Biochemist: Which surface does this nanobody cover on its target, an Spx/MgsR family transcriptional regulator from Gammaproteobacteria?

The target sequence is: MQSFLYGIPNCDTVRKARTWLEQAQIPYTFYDIRTQGLSADLIQTWIALFGWQALVNKRSTTWRQLTDAQKADLNEQTLIPLLIEYPTLLKRPLYQDTQGGLLGFQAQQWQAYFANHQEKHPSI

The starting nanobody is: QVQLQESGGGLVQPGGSLRLSCAASGFTGNIAIMSWVRQAPGEGREWVSRILTGNGLTYYADSVKGRFTIARDNVKNTLYLLMDSLKSDDTAVYYCARSTFDPESLTWREYWGQGTQVTVSS

Co-folded model of the target and the binder:
């Protein structure tokens, strides 16, 4: 089973999500979006999962530094190069598996997600 | 009124083929994950295949890779599962599911069909 947690290691919400996943014994591969970068294909997958508006971290320093024209021109096409250049615009953490994903850490939402997506064969 | 309705199940011999259909109605918006999930007698549900409607990316469980193909007809709003090289282990009720992400609440909503029976026996 392939599952990924995307974020920046020193971010508090990312640390909380990692701790939660580990305590729940849910396997994941951590992906450092700043050092490893983002690809257009990966961002397109996230747009298809979550919609482009949900991906934007409007609390980031990078968001505040965008011009009003850049903010007004945001859509699913224009967001891609911005996220590639400025990965900190991505809302974090982003969790993705084969069943869907999660944006931002909130324990209740994460509990509900895994409860709904963890149906198993009796022998597995 | 949101509805998913599967069809195309039946009895087939090992090595045979079937095409399942899932007609969807009453849904708004285009972004979704559509899935086939199966449940064999006395077993839990097993994920089979998924497609992301936004970009057409597909995923398959290892047990069906190379044998099953998920496809979607956007005009008819219908999801298909093309099943080839069927085995007795593929005997199950097959469900269609649709999951949508709500960007306001950051939560998923799932809808399920009633299922269609596939029986693979000699």

Structural biologist: It covers a largely hydrophobic patch formed by the target's helical Ala48, Leu49 and Phe50, the loop and strand from Gln99 to Leu103, and helical Gln109 and Tyr113. Numbering is sequential along each chain, not by an antibody scheme. All structures and outcomes here are computed rather than measured, so real binding may differ.

Biochemist: Taking the start as the incumbent, the design to beat, what does Leu106→Asp in CDR3 do?

Structural biologist: It is predicted to destabilize the complex greatly. The leucine only grazes target Leu103 and Gln109, yet with aspartate the nanobody cannot be placed reliably. A charge beside that greasy patch may be costly, though there are no new contacts to confirm it.

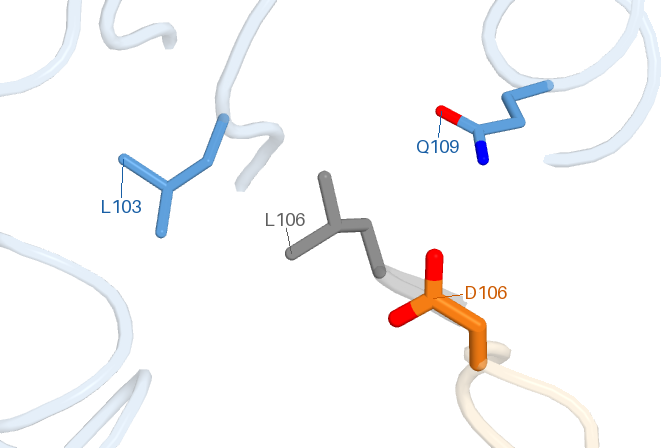
Leu106→Asp laid onto the earlier pose, with the old side chain gray, the new one orange, and target Leu103 and Gln109 blue. Dashes in these pictures mark polar contacts in a single prediction; the description keeps to bonds found in a majority of the models.

Biochemist: And its neighbor, Thr107→Asn?

Structural biologist: That is computed to be about neutral, so the incumbent stays. Threonine rests against target Gln109, whereas asparagine hardly reaches it, and binder Phe101 picks up target Ala54. These small differences may offset each other.

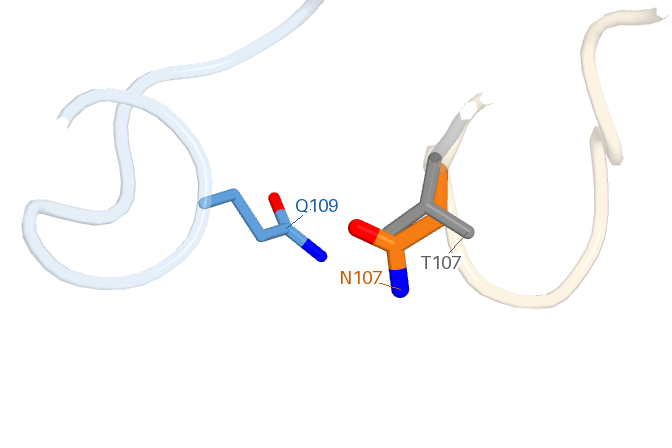
Thr107→Asn beside target Gln109.

Biochemist: What about Ile31→Asn in CDR1?

Structural biologist: This change is predicted to stabilize the complex greatly, and the variant becomes the incumbent. Isoleucine lies against target Leu49, while asparagine settles against target Ala48 as the binder shifts. A polar amide may suit the end of this helix, where backbone carbonyls tend to be exposed, although the exchange of contacts alone hardly explains so large a gain.

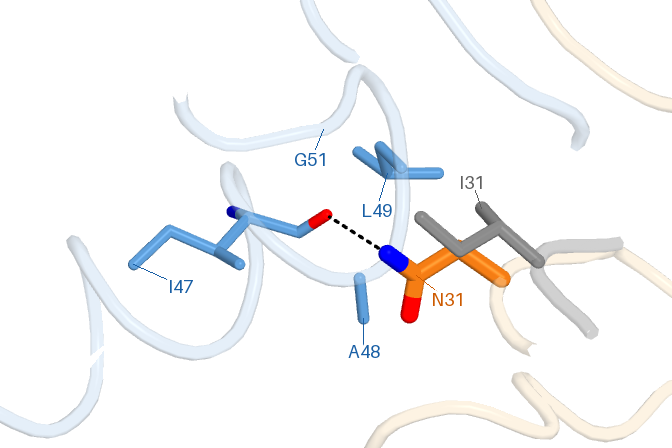
Ile31→Asn with target Ile47, Ala48, Leu49 and Gly51.

Biochemist: With Asn31 in place, how does Asn55→Asp in CDR2 fare?

Structural biologist: It is computed to be strongly unfavorable. Both side chains touch target Ala48, but binder Leu52 loses its own contact with that alanine. Since the shape is nearly unchanged, the likely problem is charge: a carboxylate is costly to strip of water against a nonpolar surface.

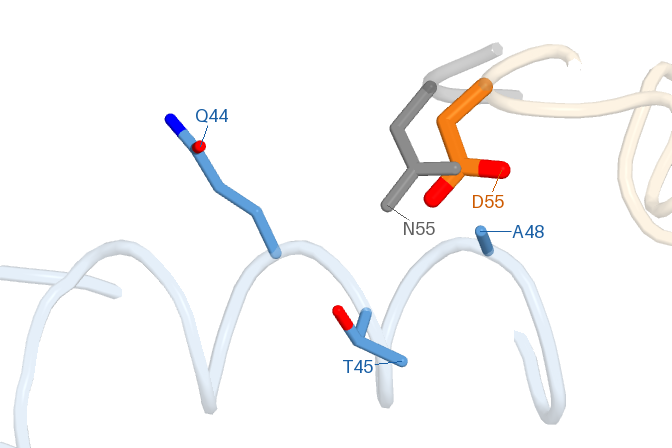
Asn55→Asp with target Gln44, Thr45 and Ala48.

Biochemist: Back in CDR1, what happens with Ile33→Glu?

Structural biologist: A large destabilization is predicted. Isoleucine makes a hydrophobic contact with target Leu49, and the glutamate variant has no dependable binding arrangement. Presumably an acid is a poor partner for that leucine.

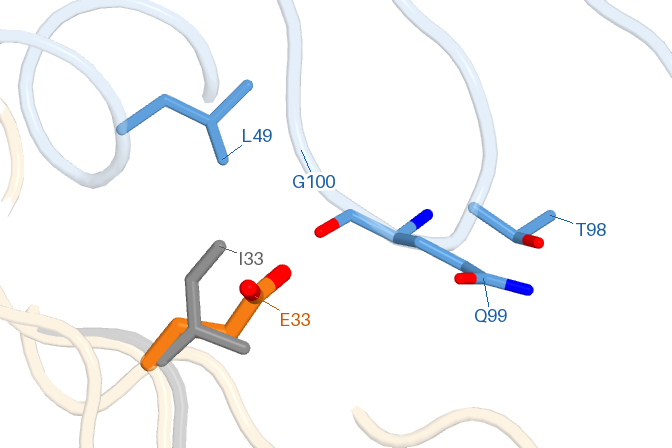
Ile33→Glu laid onto the earlier pose, with target Leu49, Thr98, Gln99 and Gly100.

Biochemist: And Trp108→Tyr in CDR3?

Structural biologist: That is computed to be highly unfavorable. Tryptophan nestles among target Leu49, Phe50, Gly100 and Tyr113 and hydrogen-bonds to the backbone of Gly101. In a shifted pose, tyrosine keeps that bond and touches Gly101 and Tyr113, but lets go of the rest. The hydrogen bond is apparently insufficient without the broad double ring.

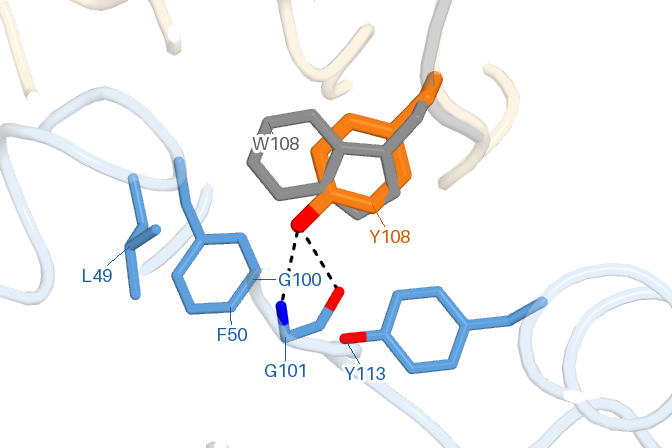
Trp108→Tyr among target Leu49, Phe50, Gly100, Gly101 and Tyr113.

Biochemist: What does Thr53→Val in CDR2 do?

Structural biologist: It is predicted to stabilize the complex, so Val53 joins Asn31 in the incumbent. Neither threonine nor valine touches the target consistently, but the binder repositions. Its Asn31 trades simple contact with target Ala48 for a hydrogen bond to that residue's backbone, and now meets target Leu49 and Phe50. Binder Phe101 leaves target Leu103, and binder Pro103 leaves target Ala54. The benefit seems indirect, perhaps because replacing a hydroxyl with a methyl alters how the loops sit.

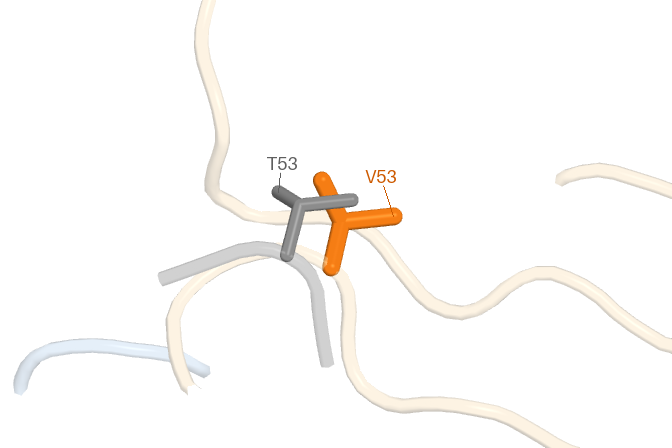
Thr53→Val, with no target residue close enough to draw.

Biochemist: On that background, how does Trp108→Phe compare?

Structural biologist: The complex is predicted to be much less stable. Phenylalanine keeps target Leu49 and Phe50 but loses Gly100 and Tyr113, and its ring has no donor for the Gly101 backbone. Tyrosine and phenylalanine each seem to do only part of tryptophan's job.

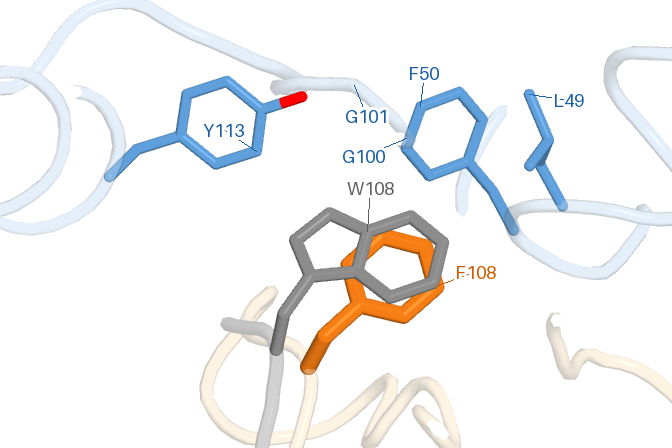
Trp108→Phe among target Leu49, Phe50, Gly100, Gly101 and Tyr113.

Biochemist: What about Asn55→Thr?

Structural biologist: It is computed to be unfavorable. Asparagine sits against target Ala48, whereas threonine merely brushes Gln44, Thr45 and Ala48. Binder Asn31 gains target Gly51 but loses Leu49 and the hydrogen bonds it makes in the incumbent to the Ile47 and Ala48 backbone. A new backbone bond between binder Ala32 and target Ala48 apparently fails to compensate. Together with the aspartate result, this suggests that position 55 needs both reach and neutrality.

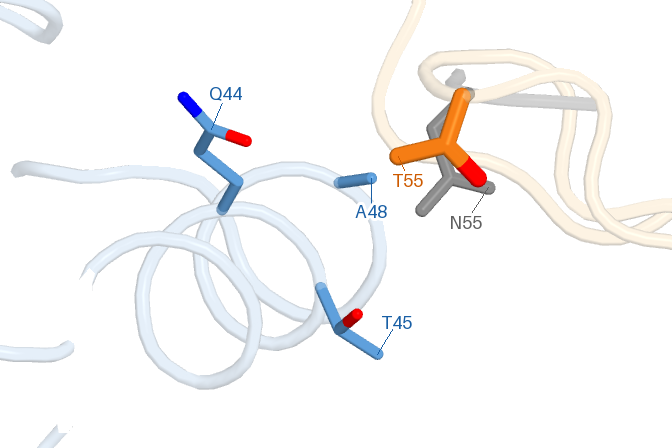
Asn55→Thr with target Gln44, Thr45 and Ala48.

Biochemist: And Asn31→Thr in CDR1?

Structural biologist: This is predicted to destabilize the complex. Asparagine bonds to the target backbone and leans on Leu49 and Phe50, while threonine makes no lasting contact, perhaps because its hydroxyl falls short. Binder Ile33 also parts from target Gln99, and hydrogen bonds disappear between binder Arg50 and target Thr98 and between binder Leu106 and target Gln109.

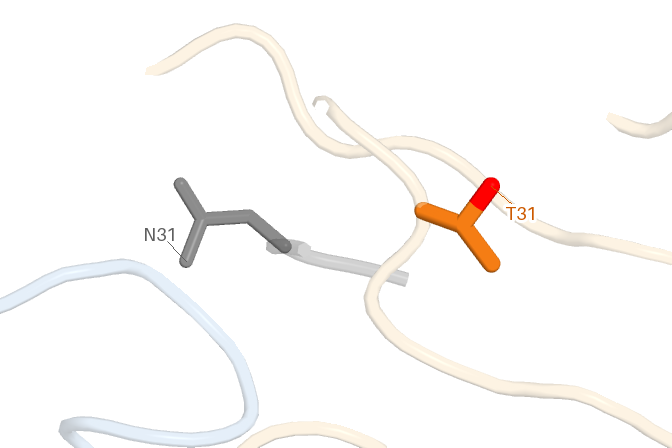
Asn31→Thr, with the old binder laid onto the new pose and no target residue close enough to draw.

Biochemist: How does Trp108→Leu turn out?

Structural biologist: It is computed to be very unfavorable. No trustworthy pose emerges to compare with tryptophan's contacts. Leucine is hydrophobic but smaller, with no side-chain donor, so it probably cannot bridge the target's helices and Gly101.

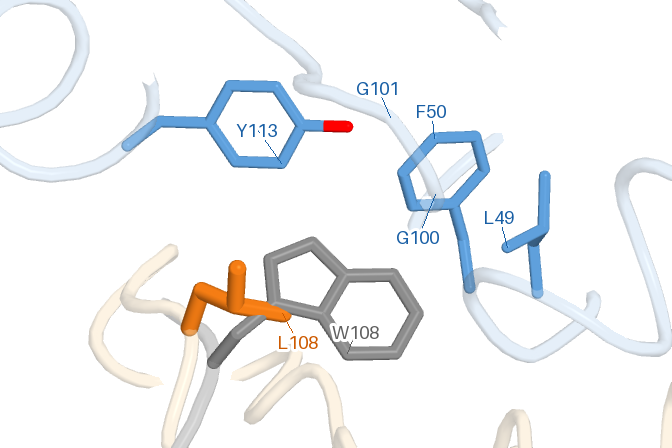
Trp108→Leu with target Leu49, Phe50, Gly100, Gly101 and Tyr113.

Biochemist: What does Asn31→Val do?

Structural biologist: The prediction is a large destabilization. Valine cannot form the amide's hydrogen bonds and finds no consistent partner. The binder moves, bringing its framework Trp47 against target Gln99, and its Ile33, Arg50 and Leu106 lose the same contacts as with threonine. Isoleucine, threonine and valine all branch at the beta carbon and lack an amide, so either feature may explain why they trail asparagine.

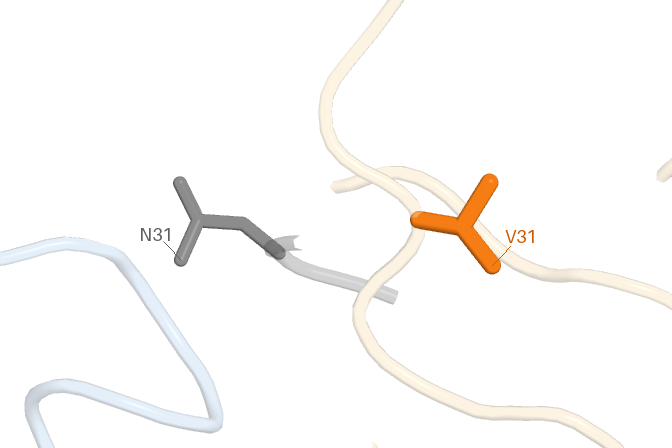
Asn31→Val, with the old binder laid onto the new pose and no target residue near enough to show.

Biochemist: And Ile33→Asn?

Structural biologist: That is predicted to destabilize the complex severely. Isoleucine spans target Leu49 and Gln99. Asparagine instead hydrogen-bonds to the Gln99 backbone in an altered pose, which seems a poor exchange for covering the leucine.

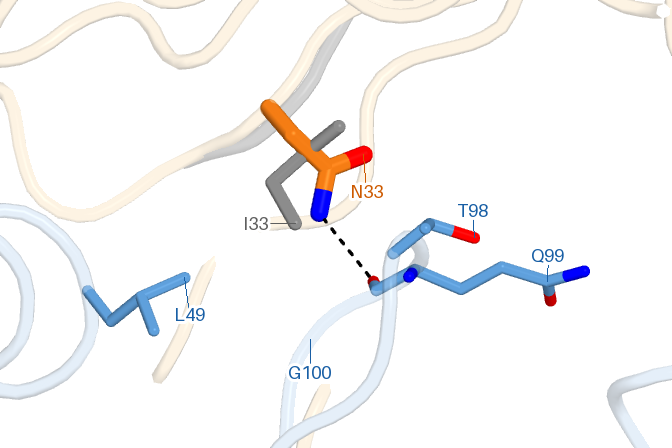
Ile33→Asn with target Leu49, Thr98, Gln99 and Gly100.

Biochemist: At the same position, what about Ile33→Pro?

Structural biologist: It is computed to be strongly unfavorable. The fit against target Leu49 and Gln99 gives way to an uncertain placement of the whole binder. Proline is nonpolar, but it probably lacks the reach and may distort the backbone.

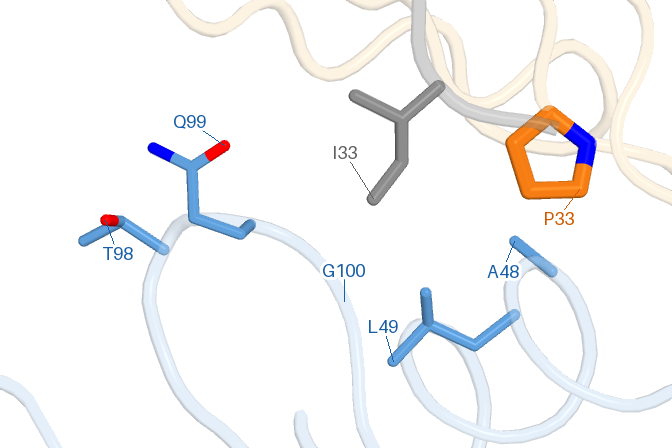
Ile33→Pro with target Ala48, Leu49, Thr98, Gln99 and Gly100.

Biochemist: How does Arg50→Lys in CDR2 fare?

Structural biologist: Destabilization is predicted. Arginine hydrogen-bonds to target Thr98 and lies along Gln99. Lysine bonds to the Thr98 backbone, but neither it nor binder Ile33 holds on to Gln99. With the charge preserved, the difference may lie in arginine's broad, flat guanidinium group.

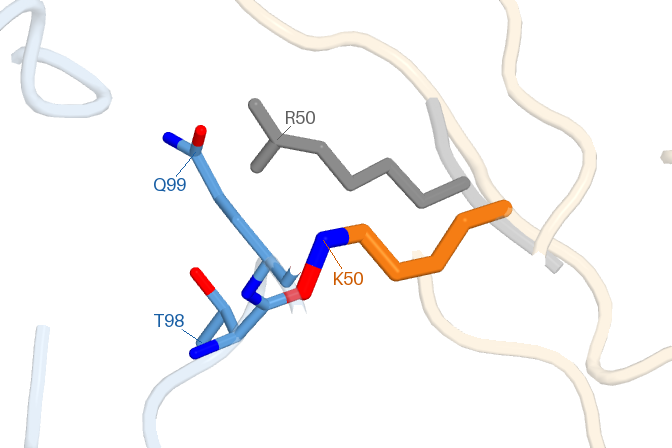
Arg50→Lys beside target Thr98 and Gln99.

Biochemist: Returning to CDR3, what about Leu106→Gln?

Structural biologist: The change is computed to be unfavorable. In the incumbent, leucine rests on target Lys91, and its backbone bonds to target Gln109. Glutamine bonds to the backbone of target Leu103 instead. Binder Asn31 and Ala32 rearrange as they do with Asn55→Thr, costing Asn31 its hydrogen bonds, while binder Asn55 gains one to target Thr45. Taken with Leu106→Asp, this suggests a preference for a nonpolar side chain.

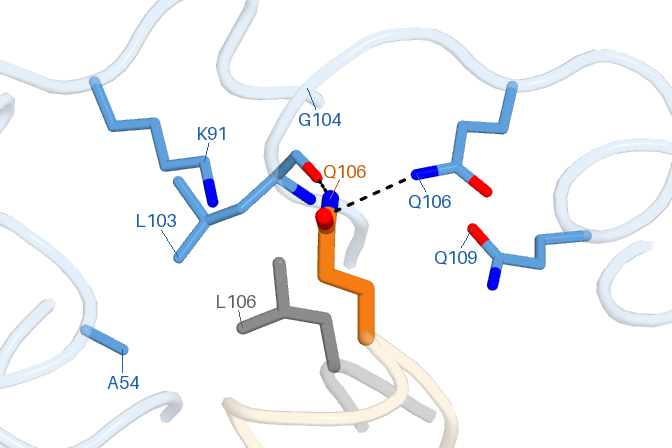
Leu106→Gln with target residues including Lys91, Leu103 and Gln109.

Biochemist: And Ser99→Ala, also in CDR3?

Structural biologist: It is predicted to destabilize the complex greatly. Serine only skims target His117, and alanine has no regular partner, so direct contacts do not explain the effect. Binder Asn31, Ile33 and Arg50 lose interactions with target Leu49, Gln99 and Thr98 respectively, hinting that the hydroxyl supports the binder's own loops.

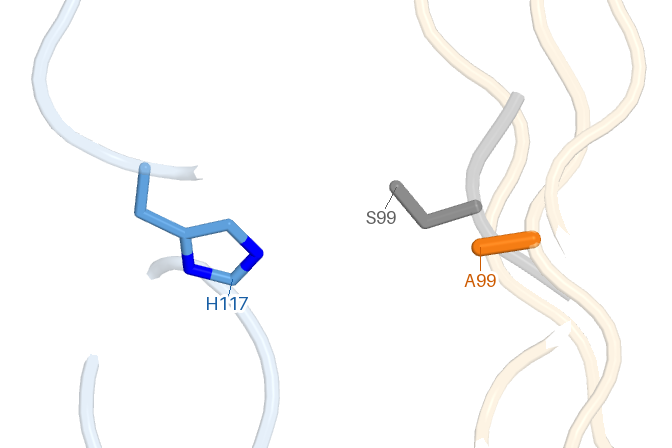
Ser99→Ala near target His117.

Biochemist: Which design ranks highest overall?

Structural biologist: The one carrying Ile31→Asn and Thr53→Val, which is computed to be far more favorable than the start and has a confidently predicted interface.

Its sequence is: QVQLQESGGGLVQPGGSLRLSCAASGFTGNNAIMSWVRQAPGEGREWVSRILVGNGLTYYADSVKGRFTIARDNVKNTLYLLMDSLKSDDTAVYYCARSTFDPESLTWREYWGQGTQVTVSS

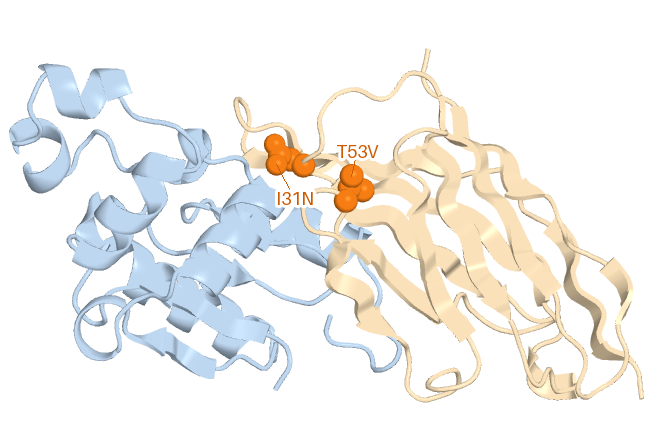
The whole final complex, with the target pale blue, the binder pale orange, and binder Asn31 and Val53 as orange spheres.

Biochemist: So what does this target want from a binder?

Structural biologist: The predictions favor hydrophobic cover for target Leu49 and Phe50, combined with hydrogen bonds to nearby backbone. Binder Trp108 supplies both, and the Asn31 amide engages the backbone of target Ile47 and Ala48. Around them, the binder does best with aliphatic Ile33 and Leu106, neutral Asn55, and Arg50 against the target's Thr98 and Gln99. Binder Val53 and Ser99 seem to help indirectly, while position 107 accepts threonine or asparagine.

The predictions argue against acids at binder positions 33, 55 and 106, smaller side chains at 108, beta-branched ones at 31, and proline at 33. They also disfavor trading a nonpolar contact for a new hydrogen bond at 33 or 106.